Substitutions in a minibinder against a Phascolarctobacterium HPt domain-containing protein

The target is an HPt domain-containing protein from Phascolarctobacterium.

Target sequence: MHLQELPQYVAIDIQEALEERFMESEAMYVRFLRKLLTSDDYKLMEEAAAAENWQEVLRYAHNLKGVCATLGLTGLQAQFADIVSLLRNEEYTVAQLQEKLVAVKHEWQRTLQYIEQLESA

Starting binder sequence: SIEELIRRLRAMVDSEEFRRMLEELKRKGIEEDYNALRNLIHNSRRVIDDYLSDGRGDEPLMYDLLLEYFRAGEILEREVKEAIRTGIGRSQR

Co-folded model of the target and the binder:
Amino acid sequence: MHLQELPQYVAIDIQEALEERFMESEAMYVRFLRKLLTSDDYKLMEEAAAAENWQEVLRYAHNLKGVCATLGLTGLQAQFADIVSLLRNEEYTVAQLQEKLVAVKHEWQRTLQYIEQLESA
Amino acid sequence: SIEELIRRLRAMVDSEEFRRMLEELKRKGIEEDYNALRNLIHNSRRVIDDYLSDGRGDEPLMYDLLLEYFRAGEILEREVKEAIRTGIGRSQR
């Protein structure tokens, strides 16, 4: 799959990312997108959530929001931002948080599946 | 030492040497190298500013990106000096 096909499946601003952070190099951008495939941060966020360690969930979600912003993954960026915002609100419920975690899991898995199909050469 | 990497990258892209290299490339009409050097400077400045703002300093990807810029800057410095010396752009060498 070519990079320019990715917006058909994933909320992503490729042009902004290439122009501002990836030296207009598609090869560099694909390399950095593919780094998501080996990142442990999402798995660690899930493990923290299973252990009800909400401070660690906040830490990982904040980092994942930033990584997605850097990569131009606008959909995931927004979902991690929602999790961060909710955890900083003193009146959130675990049910609200778990709903957000289910939603971001779906989008995360979809995004990685498409990134894995990108041509690296 | 990401702060040291930022300091070194900023010193490189803001240097008088890089400014003079841009002027020479433009004066000699070596467009490929001029565009590559200008893009490196612009992207480096943007990413440094992003890193220093709004709590983005903990991003591991940001370190990798800054390191890529620093390495690209070192390579590009050598290639641009050669292009200025020969009048021949990097893709033709």

All structures and effects on binding described here are computed predictions, not measurements.

The first trial makes the substitution G57P in a binder loop, and the variant ranks higher than the starting design. Gly57 has no stable contact with the target, and Pro57 only grazes target His62 and Asn63, while binder Arg56 loses its hydrogen bond to target Thr70. Proline may stiffen the loop, but the contacts do not explain the gain. This variant becomes the parent, the best design so far, on which the next substitution is made.

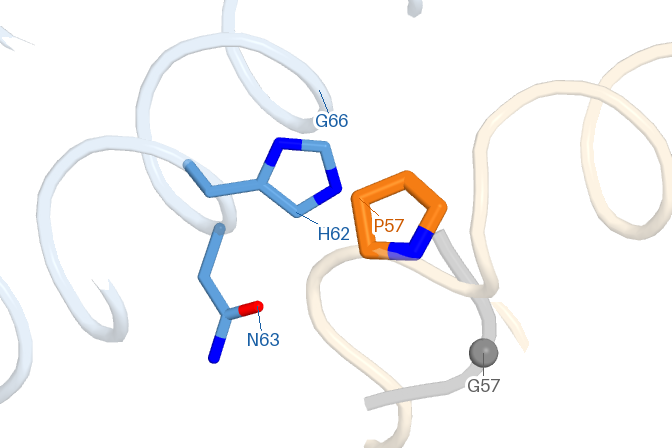
G57P near target His62, Asn63 and Gly66, with the old binder laid onto the new pose, the old residue in gray, the new in orange and the target residues in blue. In every panel, a dashed line is a polar contact in that particular model; the text goes by what most predictions agree on, which may be fewer bonds.

D64S, in binder helix 4, is predicted to destabilize the complex. Asp64 rests against target Phe32 and forms a salt bridge with target Lys35. Serine keeps the first contact but has no charge to offer the lysine, which probably accounts for the loss. The parent is kept.

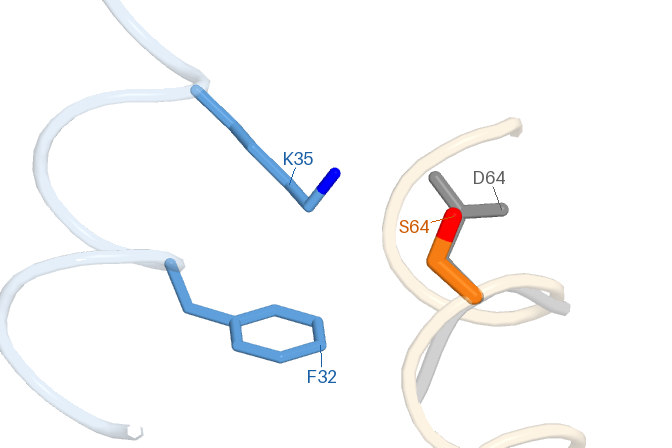
D64S beside target Phe32 and Lys35.

At the same position, D64E is predicted to be harmless, ranking about level with the parent. Glutamate preserves both the contact with target Phe32 and the salt bridge, and its longer side chain also lies against target Lys35. Together with the serine result, this suggests that negative charge matters more here than length. Asp64 stays.

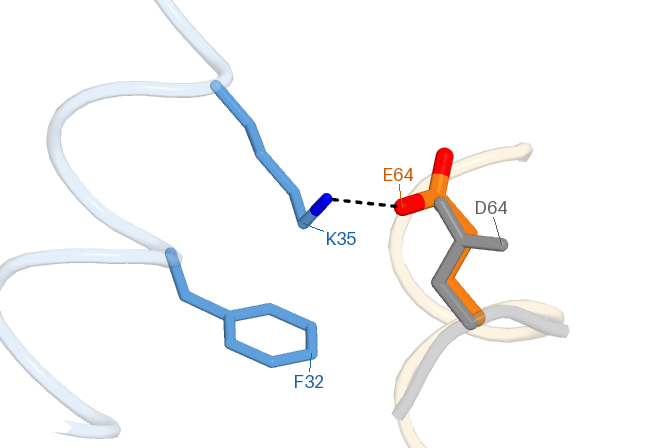
D64E with target Phe32 and Lys35.

One turn along helix 4, E68G ranks far worse. Glu68 lies against target Met28 and Phe32 and pairs its charge with target Arg31, whereas glycine holds no lasting contact. Glycine also tends to weaken helices, so the cost may combine lost packing, a lost salt bridge and a looser backbone. The substitution is dropped.

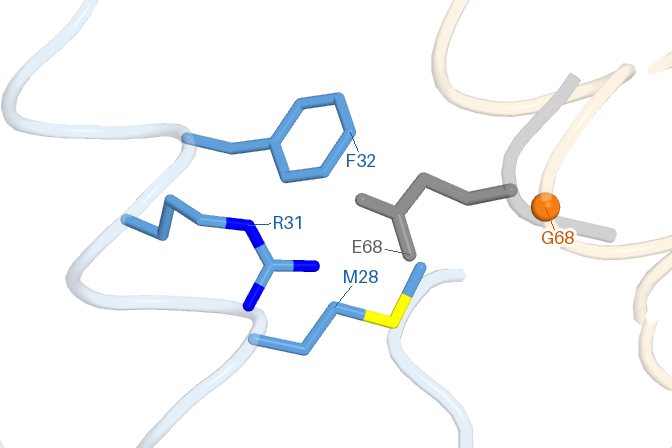
E68G with target Met28, Arg31 and Phe32.

L61E, also in helix 4, is predicted to be harmful. Leu61 sits among target Phe32, Lys35, Val67 and Thr70. Glutamate gives up this packing, hydrogen bonds to target Ser39 and comes near the like charge of target Asp41. Binder Arg56 gains hydrogen bonds to target Thr70 and the backbone of Gly66, apparently without making up the difference. A carboxylate seems ill suited to this largely nonpolar patch, and the parent is unchanged.

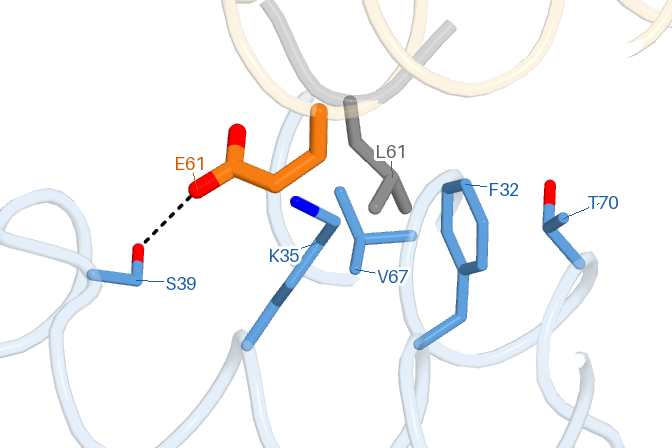
L61E among target Phe32, Lys35, Ser39, Val67 and Thr70.

The next trial, L61F, is predicted to stabilize the complex. Phenylalanine retains the leucine's contacts with target Phe32, Lys35, Val67 and Thr70 and also reaches Leu71. The larger, still nonpolar side chain probably fills the patch more completely. Phe61 joins Pro57 in the new parent.

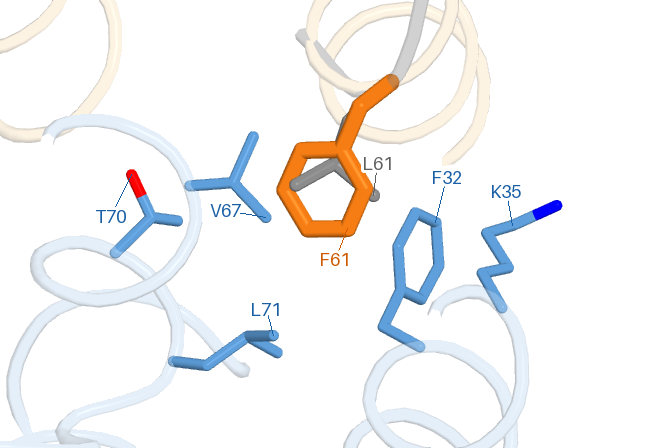
L61F among target Phe32, Lys35, Val67, Thr70 and Leu71.

With L65R in helix 4, the design ranks lower. Leu65 nestles against target Phe22 and Phe32. Arginine keeps Phe32, meets target Arg21 and Thr70 and hydrogen bonds to the Arg21 backbone, but leaves Phe22. In binder helix 3, His42 loses its hydrogen bond to target Glu20, and Asn43 loses its contacts with Glu20 and the backbone of target Glu19. A long, charged side chain appears to fit this aromatic site poorly, and Leu65 is retained.

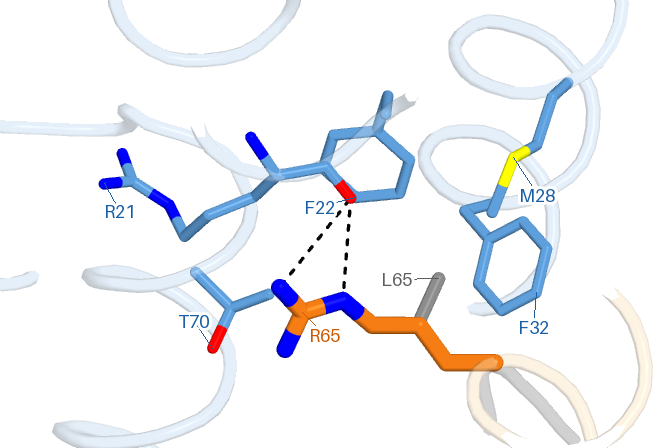
L65R with target Arg21, Phe22, Met28, Phe32 and Thr70.

N43E in helix 3 and E68P in helix 4 are made together, and the pair is predicted to be very harmful. Asn43 hydrogen bonds to the target backbone at Glu19, Arg21, Phe22 and Met23, a stretch that Glu43 merely brushes. Pro68 still meets target Met28 but loses Phe32 and the salt bridge to Arg31, and proline may distort the helix. Binder His42 also loses its bond to target Glu20, although binder Arg46 is no longer near the like charge of target Arg21. The damage cannot be apportioned between the substitutions, and neither is kept.

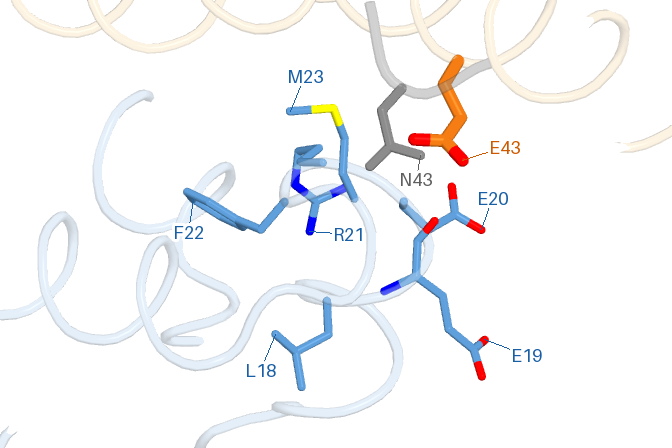
N43E beside the target segment from Leu18 to Met23.

D54L, in helix 3, ranks worse than the parent. Both residues make a backbone hydrogen bond with target His62, but leucine exchanges the aspartate's salt bridge to target Lys65 for contact with target Gly66. That small nonpolar contact seems not to repay the lost charge pair, so the substitution is set aside.

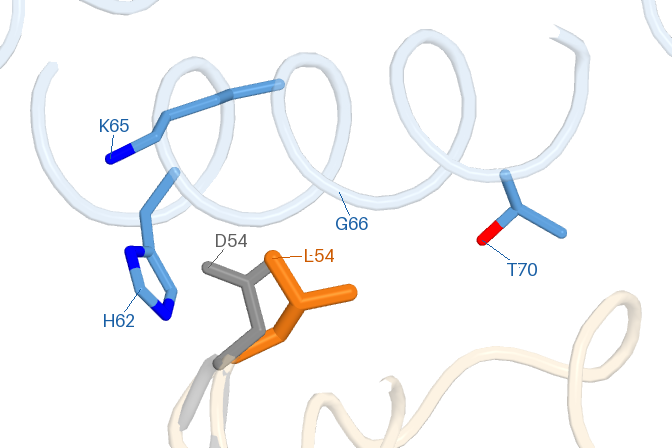
D54L with target His62, Lys65, Gly66 and Thr70.

P57G returns the loop residue to glycine and ranks about the same as the parent. Proline skims target His62 and Asn63, and glycine skims only Asn63. The advantage of proline in the first trial thus does not reappear with Phe61 present, for reasons the contacts do not reveal. The parent keeps Pro57.

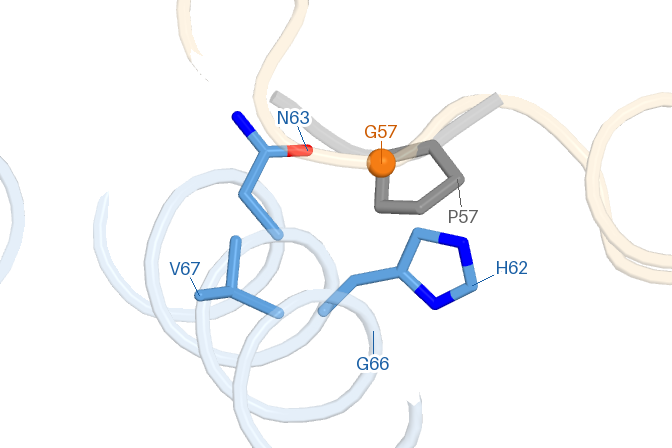
P57G near target His62, Asn63, Gly66 and Val67.

In helix 3, L40F is predicted to be harmless but brings no gain. Either side chain leans on target Met23, so the ring finds no additional partner. Elsewhere, binder Glu59 gains contact with target Asn63, while binder Asn43 loses its hold on target Arg21 and the Phe22 backbone. These changes may offset one another, and Leu40 remains.

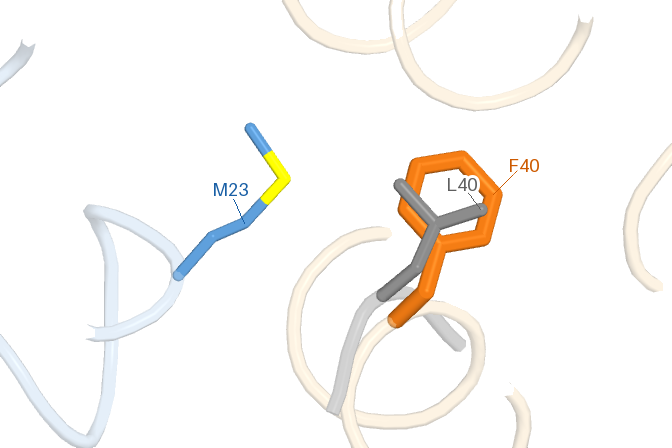
L40F beside target Met23.

F61Y is predicted to destabilize the complex strongly. Tyrosine keeps the contacts with target Phe32, Lys35, Val67 and Leu71 and adds a hydrogen bond to the Phe32 backbone. However, it loses target Thr70, and binder Asp64 no longer lies against target Lys35. These changes look modest for so large an effect. One possibility is that burying a hydroxyl in this patch costs more than its hydrogen bond returns. Phe61 is kept.

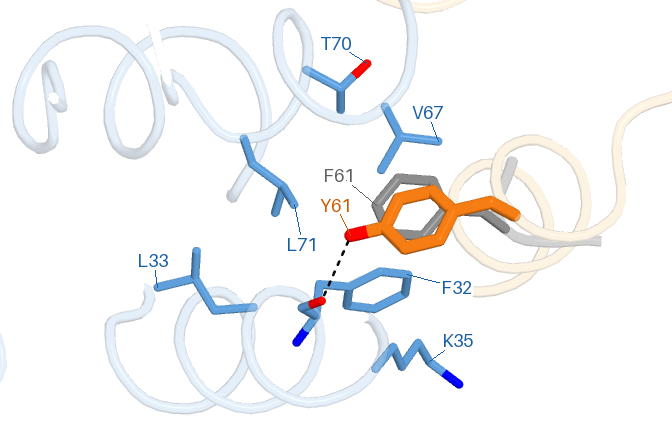
F61Y among target Phe32, Leu33, Lys35, Val67, Thr70 and Leu71.

Combining N39H in helix 3 with F61A gives a design that ranks far lower. Asn39 hydrogen bonds to target Glu24, which histidine scarcely reaches. Ala61 retains only a glancing contact with target Phe32 from all the packing of the ring, while binder Arg56 regains its bond to target Thr70. Emptying the nonpolar patch is a plausible cause given the other variants at position 61, but this trial does not separate the two substitutions. Both are discarded.

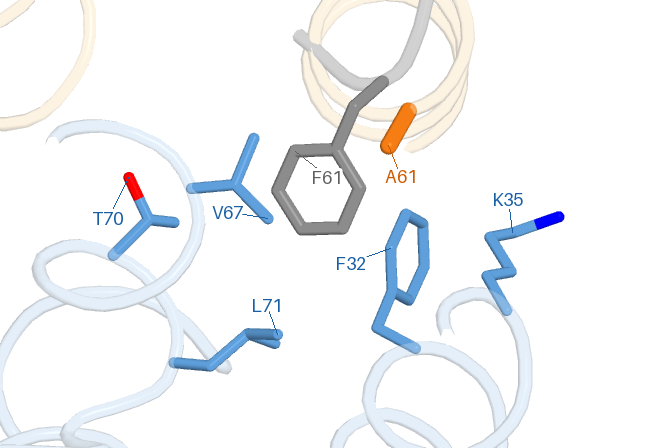
F61A with target Phe32, Lys35, Val67, Thr70 and Leu71.

N43S is predicted to be very helpful. Of the asparagine's hydrogen bonds to the target backbone at Glu19, Arg21, Phe22 and Met23, serine keeps only the last, and it still lies against Arg21. Binder Asn39 gains contact with target Met23. The contacts alone do not explain so large an improvement, though a small, uncharged side chain may let helix 3 settle more easily against this target loop than asparagine or glutamate does. Ser43 is carried forward.

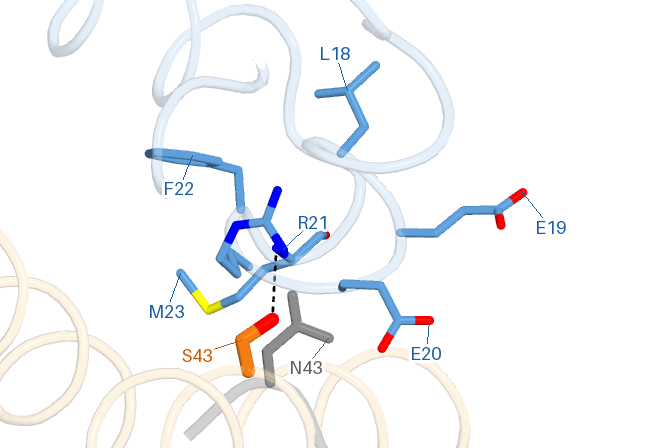
N43S beside the target segment from Leu18 to Met23.

D54W and the loop substitution D58G, made together, rank better. In this parent Asp54 hydrogen bonds to target His62 and shows no salt bridge to target Lys65, so there may be less to lose than in the D54L trial. Trp54 spreads over target Gly66 and Ala69, and Gly58 makes a backbone hydrogen bond with target Asn63, which Asp58 hardly touches. Binder Gly55 gains a backbone hydrogen bond with target His62 and binder Pro57 settles onto target Gly66, while binder Asp64 loses packing against target Lys35. Neither substitution can be credited alone, and both enter the parent.

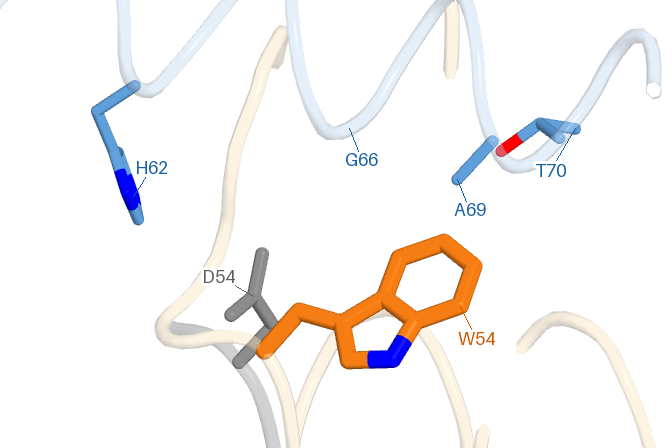
D54W with target His62, Gly66, Ala69 and Thr70.

Repeated in this setting, P57G is predicted to be neutral. Proline rests on target His62 and Gly66, whereas glycine only brushes His62 and Asn63. Backbone hydrogen bonding with target His62 shifts from binder Gly55 to Trp54 and Arg56, and binder Asp64 regains its packing on target Lys35. The loop seems able to compensate by rearranging, and Pro57 is retained.

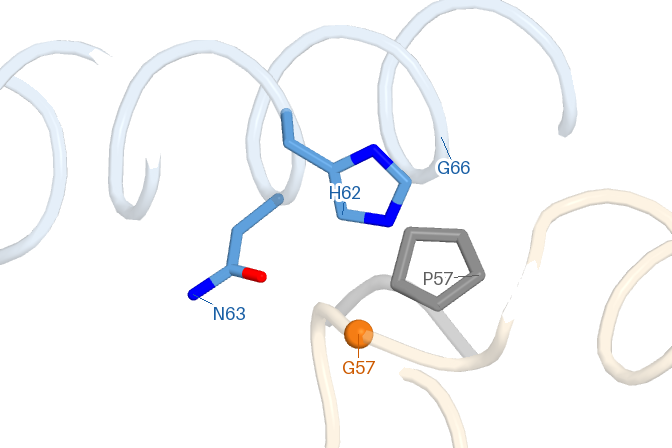
P57G near target His62, Asn63 and Gly66.

The best design overall carries N43S, D54W, G57P, D58G and L61F. It ranks far higher than the starting design, and its interface is predicted with confidence.

Final binder sequence: SIEELIRRLRAMVDSEEFRRMLEELKRKGIEEDYNALRNLIHSSRRVIDDYLSWGRPGEPFMYDLLLEYFRAGEILEREVKEAIRTGIGRSQR

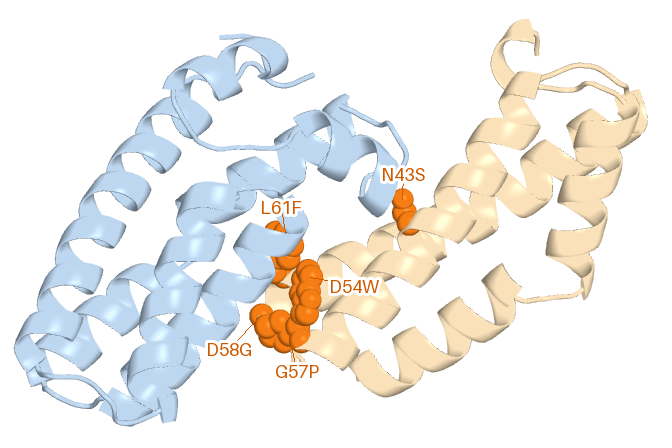
The whole final complex, with the target in pale blue, the binder in pale orange and the side chains that differ from the start as orange spheres.

Against this target, the predictions favor a binder whose helix 4 covers the nonpolar surface around target Phe32. Binder position 61 does best with phenylalanine, which reaches target Val67, Thr70 and Leu71, and position 65 prefers leucine to arginine. Acidic residues flank this core, with aspartate or glutamate at 64 for target Lys35 and glutamate at 68 for target Arg31. On helix 3, the predictions favor a small serine at 43 against the backbone of target Met23, and tryptophan at 54 over target Gly66 and Ala69, at least when paired with glycine at 58. Position 40 accepts leucine or phenylalanine, and position 57 accepts proline or glycine in the later designs. The changes to avoid are an acidic, hydroxyl-bearing or probably very small side chain at 61, arginine at 65, leucine alone at 54, and removal of the negative charge at 64 or 68, especially by a residue that disrupts the helix.